Client: The target is a ribbon-helix-helix domain-containing protein from Brucella: MSTSARLRKHSVSIRGHATSYTLEDPFFKIIEEIAAARNMTVAALVAEIDSRRERTINLSSALRLHVLDWLKSKLPESNSCPPVKRGPLYRHTVRAAPPAKLAVAPGF

The starting design is an 81-residue minibinder: SEEIIKEYSILLAESLQDPKVAREFEKFFKKYLSMLSKKNVKLFLRYFKEHVKELEKDGFKLDKKMKKEALKMIKELIKNN

Here is the predicted structure of the unmutated complex.
Amino acid sequence: MSTSARLRKHSVSIRGHATSYTLEDPFFKIIEEIAAARNMTVAALVAEIDSRRERTINLSSALRLHVLDWLKSKLPESNSCPPVKRGPLYRHTVRAAPPAKLAVAPGF
Amino acid sequence: SEEIIKEYSILLAESLQDPKVAREFEKFFKKYLSMLSKKNVKLFLRYFKEHVKELEKDGFKLDKKMKKEALKMIKELIKNN
Repeated sequence: MSTSARLRKHSVSIRGHATSYTLEDPFFKIIEEIAAARNMTVAALVAEIDSRRERTINLSSALRLHVLDWLKSKLPESNSCPPVKRGPLYRHTVRAAPPAKLAVAPGF
Repeated sequence: SEEIIKEYSILLAESLQDPKVAREFEKFFKKYLSMLSKKNVKLFLRYFKEHVKELEKDGFKLDKKMKKEALKMIKELIKNN
């Protein structure tokens, strides 16, 4: 129960504006993983997603869809092969990523 | 692994709260589950149903159409995989 259904409110400052969003713990955990993998804070990632989202989609839903995009990129033999900027295997990213250093700011 | 299947089943179940999100998740999971063995799709279905039941018991409102479509999709993949 607690791990799967827990919806939490998060606050972030985006370009000087206080913004809040709600997100289930399983989704938020993946947002943290994405931010770490991109060497950015969660706040910075959320701000980027907010700046690019369609106006018909609220921030919370945009974040959930961003998690989906991340899952798509992890599928082996994905039809949409992205530009080669990473190794072909997830083992490479795990081995090469010093997680603590890249997960920068406590400002989540 | 079973942990990954459980985590992914939770994400699909949670997506049912917003039909726009659920629709996109269904498209992804149709592809994902088609790559799994029949045994692992059955395991996914079990975890998915358990989590959906927990959400409903806790008062979360899941879109009925998307829940029905997700169950149909998973069951069809069990039949075909």

How does it sit?

Consultant: Its first two helices cover a largely nonpolar target surface that includes P26, F27, I30, L65, L68, L71 and L75. The binder's Q17 and D18 hydrogen-bond to target E24 and S61, respectively. All structures and outcomes here are computed, not measured.

Client: Binder I10 rests against target P26. Could you tell me whether I10Q is likely to hurt the interaction?

Consultant: No, predicted binding stays about the same. Q10 still meets target P26, and binder K20 gains a hydrogen bond to the backbone of target T56. The contact apparently doesn't require isoleucine. The parent sequence, meaning the best design so far, stays as it is.

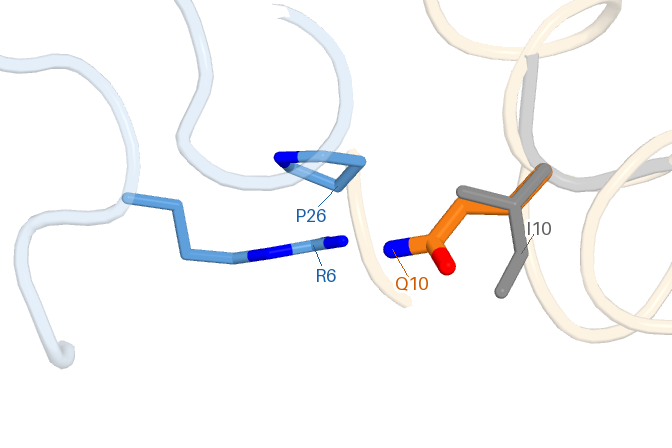
I10Q beside target R6 and P26, with the old side chain gray, the new one orange and target residues blue. Only one of the repeated predictions is pictured each time, with dashes for its possible hydrogen bonds; a bond that most other predictions lack is treated as absent in the text.

Client: Binder E14 lies against target F27 and the like-charged target E24. True or false: with E14K, the binder no longer binds as well as the parent sequence.

Consultant: True, it is predicted to bind less well. No reliable pose emerges, so the cause is uncertain, but reversing the charge is evidently not enough here.

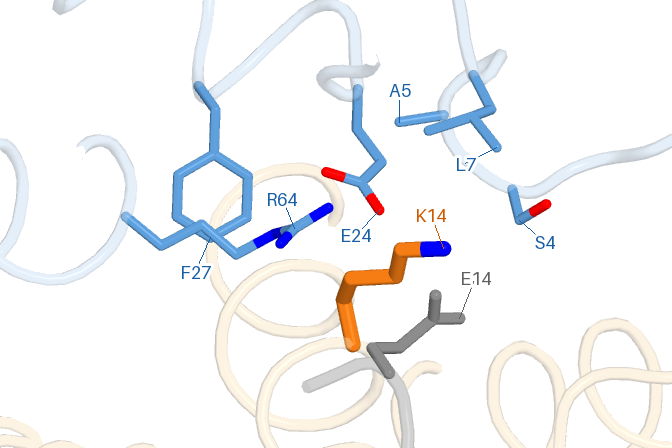
E14K near target E24, F27 and R64.

Client: In helix 2, binder E24 touches target L65, F25 touches target F27 and L68, and F28 touches target L68, L71, K72 and L75. Does the variant with E24L, F25W and F28V gain or lose affinity?

Consultant: It loses a great deal of predicted affinity and cannot be placed with confidence. Enlarging one ring and removing the other may spoil the fit, though the three changes aren't separated.

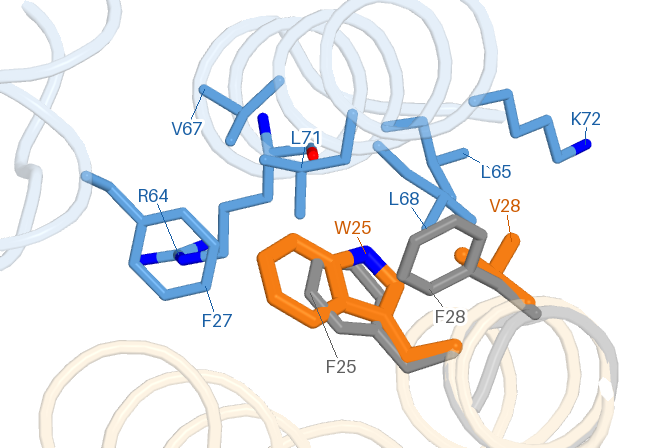
F28V and F25W among target F27, L68, L71 and K72.

Client: Binder I10 contacts target P26, D18 bonds to target S61, and E54, in helix 3, has no lasting contact. Would a variant with I10D, D18V and E54L bind less well?

Consultant: Yes, less well in the prediction. D10 leaves target P26, V18 only grazes target S61, and L54 remains unengaged. Binder Y32 also loses target L75. Valine's side chain cannot hydrogen-bond, which plausibly adds to the cost of the lost packing.

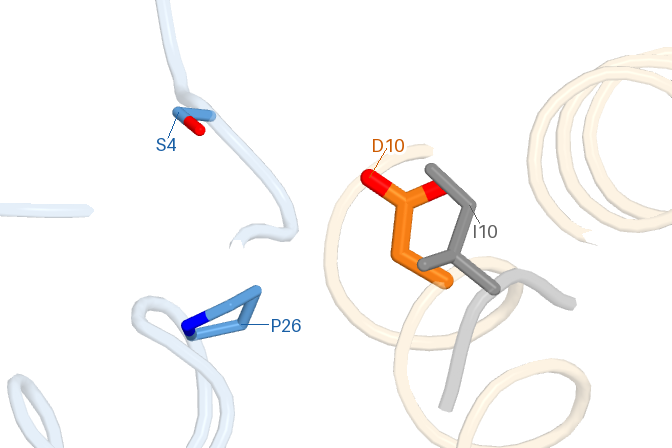
I10D near target S4 and P26.

Client: Binder F28 sits among target L68, L71, K72 and L75. Is F28Q predicted to strengthen or weaken binding?

Consultant: To weaken it sharply, leaving no dependable pose. A polar amide is probably a poor substitute for a broad, nonpolar ring among those leucines.

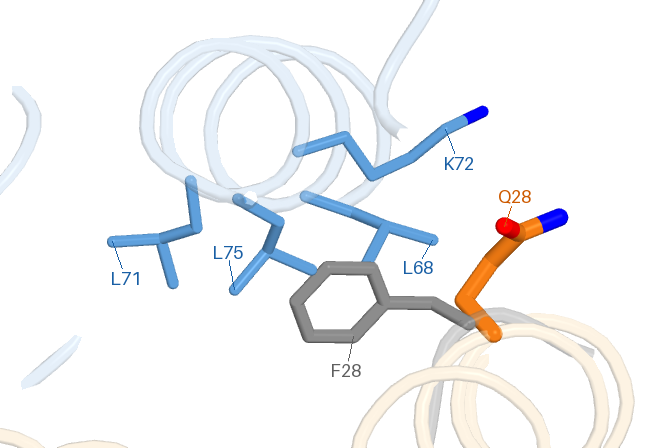
F28Q with target L68, L71, K72 and L75.

Client: Binder Y8 leans on target L71, F25 on target F27 and L68, and H51, in helix 3, brushes target S4 and A5. Does combining Y8F, F25Y and H51N improve binding?

Consultant: No, predicted binding is far worse, and the placement is uncertain. Burying a hydroxyl at binder position 25 could be costly, but the other changes may contribute.

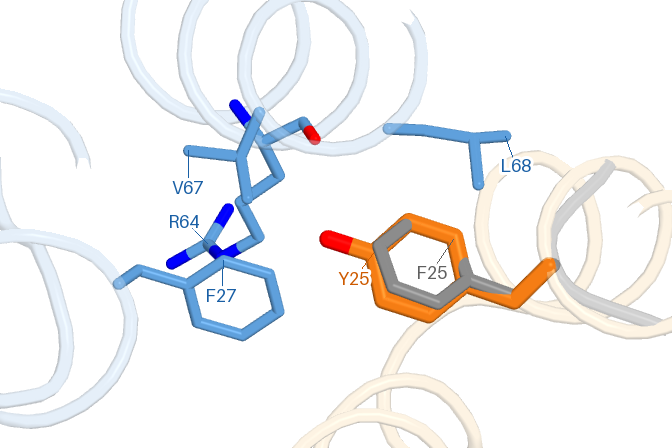
F25Y beside target F27, R64, V67 and L68.

Client: Binder D18, in the loop after helix 1, bonds to target S61, while binder E26 and L77 have no stable contacts. Are D18E, E26I and L77A together likely to hurt?

Consultant: No, they are expected to help. The binder shifts, and E18 keeps the bond to target S61 while adding a salt bridge to target R64. Glutamate's extra reach may explain the gain, although no variant isolates it. This becomes the parent sequence, with all three changes.

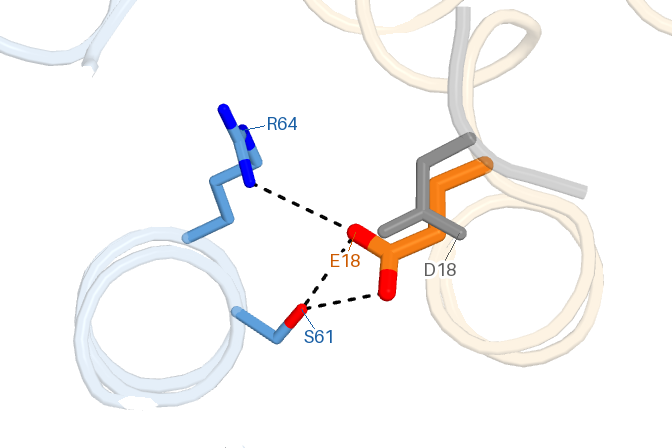
D18E with target S61 and R64.

Client: Binder I5 has no regular partner, Y8 meets target L71, and V21 nestles against target S61, R64 and L65. True or false: with I5W, Y8I and V21Y, binding falls below the parent sequence's.

Consultant: True, predicted binding falls far below, with no trustworthy pose. Tyrosine may be too large for the valine's space, though the other changes could matter too.

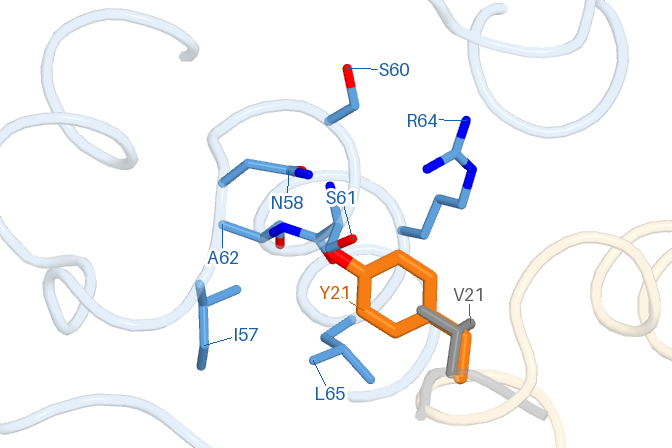
V21Y among target S61, R64 and L65.

Client: Binder K6 makes no consistent contact, F25 presses on target F27 and L68, and H51 skims target A5. Does the variant with K6M, F25I and H51R gain or lose affinity?

Consultant: It loses heavily in the prediction, and its contacts can't be read reliably. Branched isoleucine might not fill the ring's place, but the blame can't be assigned to one change.

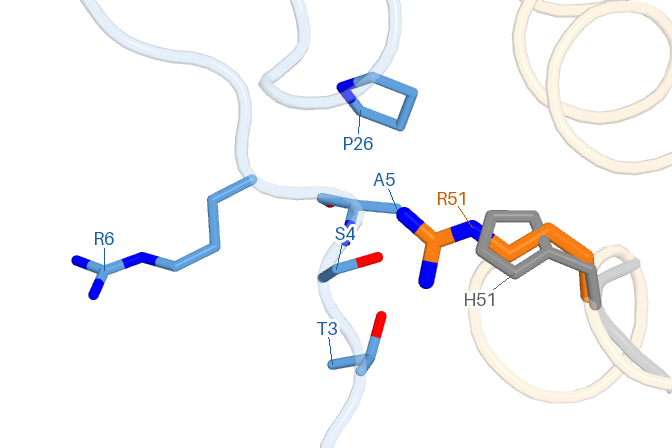
H51R near target S4, A5 and R6.

Client: Binder L11 now touches target P26, F27, I30 and L71. Binder E24 meets target L65, and Y32 meets target L75. Would a variant with L11Y, E24Q and Y32F bind less well?

Consultant: Yes, much less well, as modelled, and without a settled pose. One possibility is that tyrosine crowds the leucine's site; the other two changes are milder chemically, but aren't tested alone.

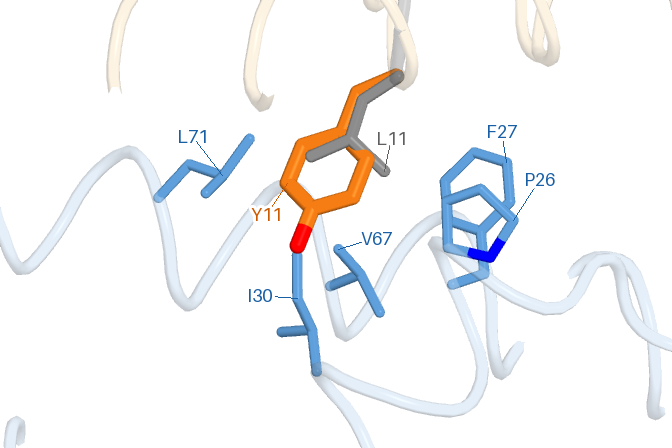
L11Y among target P26, F27, I30 and L71.

Client: Binder H51 only just reaches target A5. Does H51L improve binding?

Consultant: No, it makes predicted binding worse. L51 holds no steady contact, and the binder moves: F25 gains target R64, while E18 loses its salt bridge to that residue. The effect may be indirect, since the contacts at position 51 explain little.

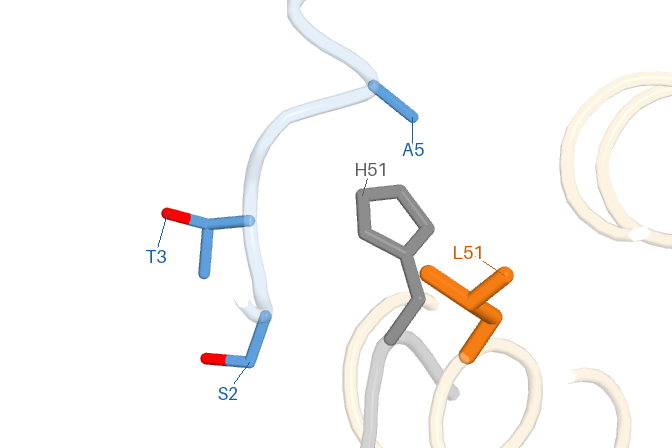
H51L near target S2, T3 and A5.

Client: Binder L11 sits within helix 1, against target P26, F27, I30 and L71. Is L11P likely to hurt the interaction?

Consultant: Yes, it is predicted to hurt badly, and no convincing pose remains. Proline lacks the backbone hydrogen that a helix needs, so it probably distorts the helix as well as removing leucine's packing.

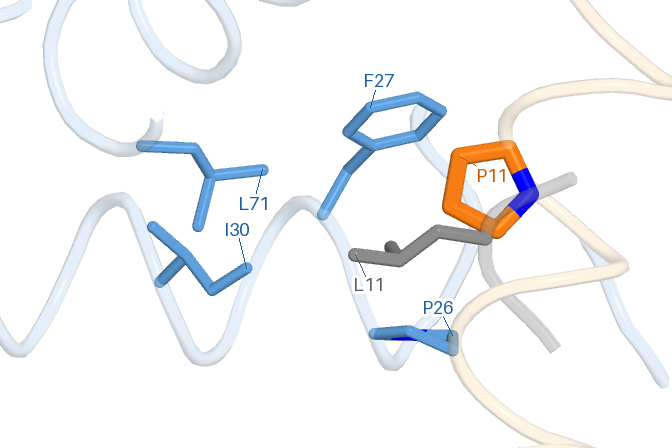
L11P with target P26, F27, I30 and L71.

Client: Binder E14 now contacts target E24, P26 and F27, with the two acids still close. True or false: with E14I, the binder no longer binds as well as the parent sequence.

Consultant: False; it is predicted to bind far better. I14 packs against target A5, E24, P26 and F27. As the pose shifts, binder F25 gains target R64 and F60 gains target A5, while L11 loses target L71, and both E18 and V21 lose target R64. Isoleucine likely removes repulsion while supplying a compact nonpolar surface, which charged, flexible lysine would not. E14I joins the parent sequence.

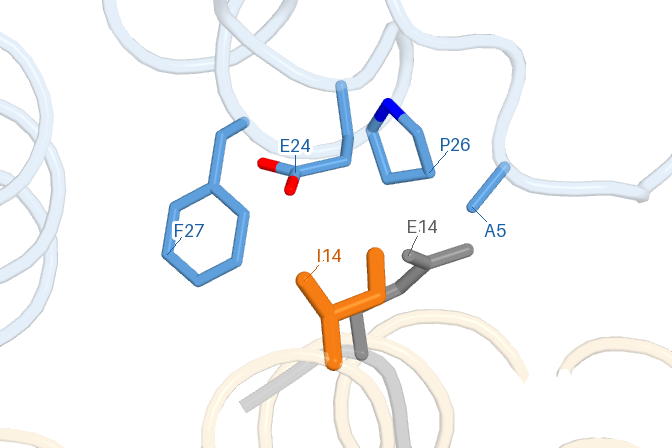
E14I with target A5, E24, P26 and F27.

Client: Binder K20, in helix 2, lightly touches target T56. Is K20Q predicted to strengthen or weaken binding?

Consultant: Neither; predicted binding stays about the same. Q20 brushes target I57 instead, suggesting a peripheral position. The change isn't kept.

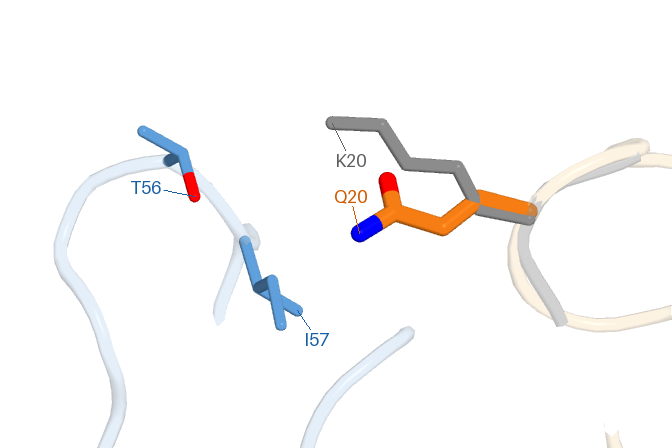
K20Q beside target T56 and I57.

Client: Binder L11 contacts target P26, F27 and I30, F25 contacts target F27, R64 and L68, and the binder's loop residue L36 has no firm partner. Does combining L11R, F25Q and L36Y improve binding?

Consultant: No, computed binding is far worse, with no credible pose. Putting a charge and an amide against the nonpolar patch around target F27 is a likely cause, though each change's share is unknown.

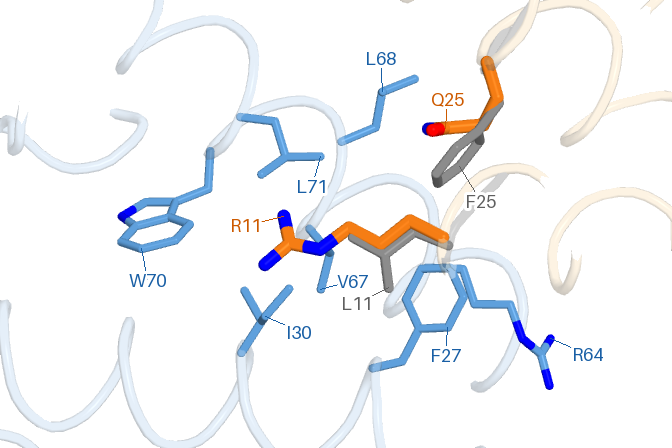
L11R and F25Q among target F27, I30, R64 and L68.

Client: Binder I14 touches target A5, E24, P26 and F27, M35 touches target L75, and F60 touches target A5. Would a variant with I14L, M35R and F60Y bind less well?

Consultant: No, about as well, by prediction. L14 keeps those partners except target A5. R35 still meets target L75 and hydrogen-bonds to the target backbone at P76, as Y60 does at A5. Binder V21 loses target S61. Leucine seems to serve much like isoleucine, though gains and losses may cancel. The parent sequence stands.

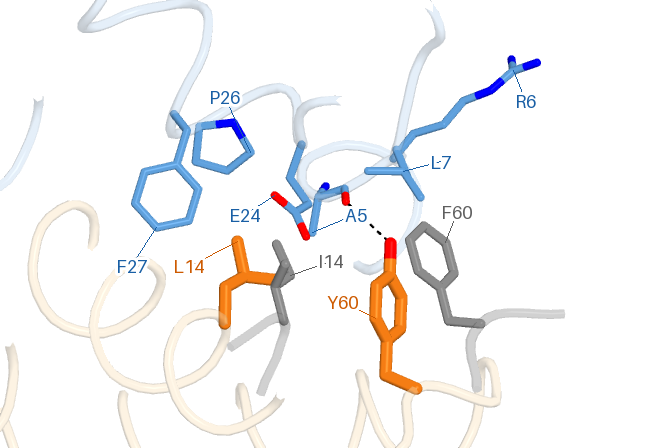
I14L and F60Y near target A5, E24, P26 and F27.

Client: Which design ranks best overall?

Consultant: The one carrying E14I, D18E, E26I and L77A, with a confidently modelled interface and far better predicted binding than the start: SEEIIKEYSILLAISLQEPKVAREFIKFFKKYLSMLSKKNVKLFLRYFKEHVKELEKDGFKLDKKMKKEALKMIKEAIKNN

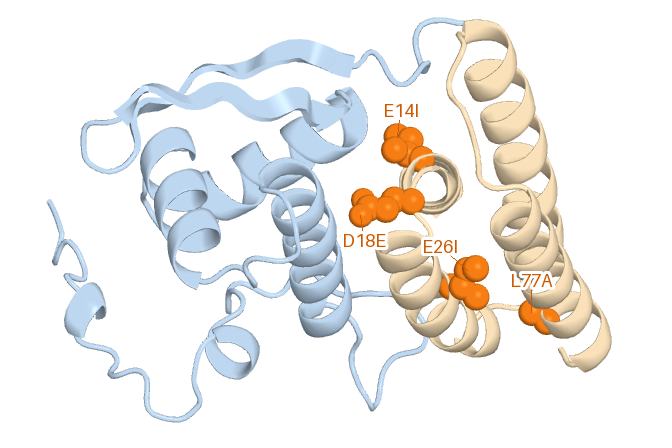
The final complex, with the target pale blue, the binder pale orange and side chains that differ from the start as orange spheres.

Client: What does this target want from a binder?

Consultant: The predictions favor well-fitted nonpolar side chains: leucine at binder position 11 and isoleucine, or perhaps leucine, at 14 over target P26 and F27, with phenylalanines at 25 and 28 along target L68 and its neighbors. Binder Y8 and V21 flank this core, while Q17 and E18 hydrogen-bond to target E24 and S61. Within the core, the evidence is clearest at binder positions 11, 14 and 28, where single changes are compared; 25 only changes in company.

They disfavor either charge at binder position 14, proline at 11, glutamine at 28 and leucine in place of H51, and, less certainly, bulkier or more polar residues at 11, 21 and 25. Positions 10 and 20 both appear to tolerate glutamine.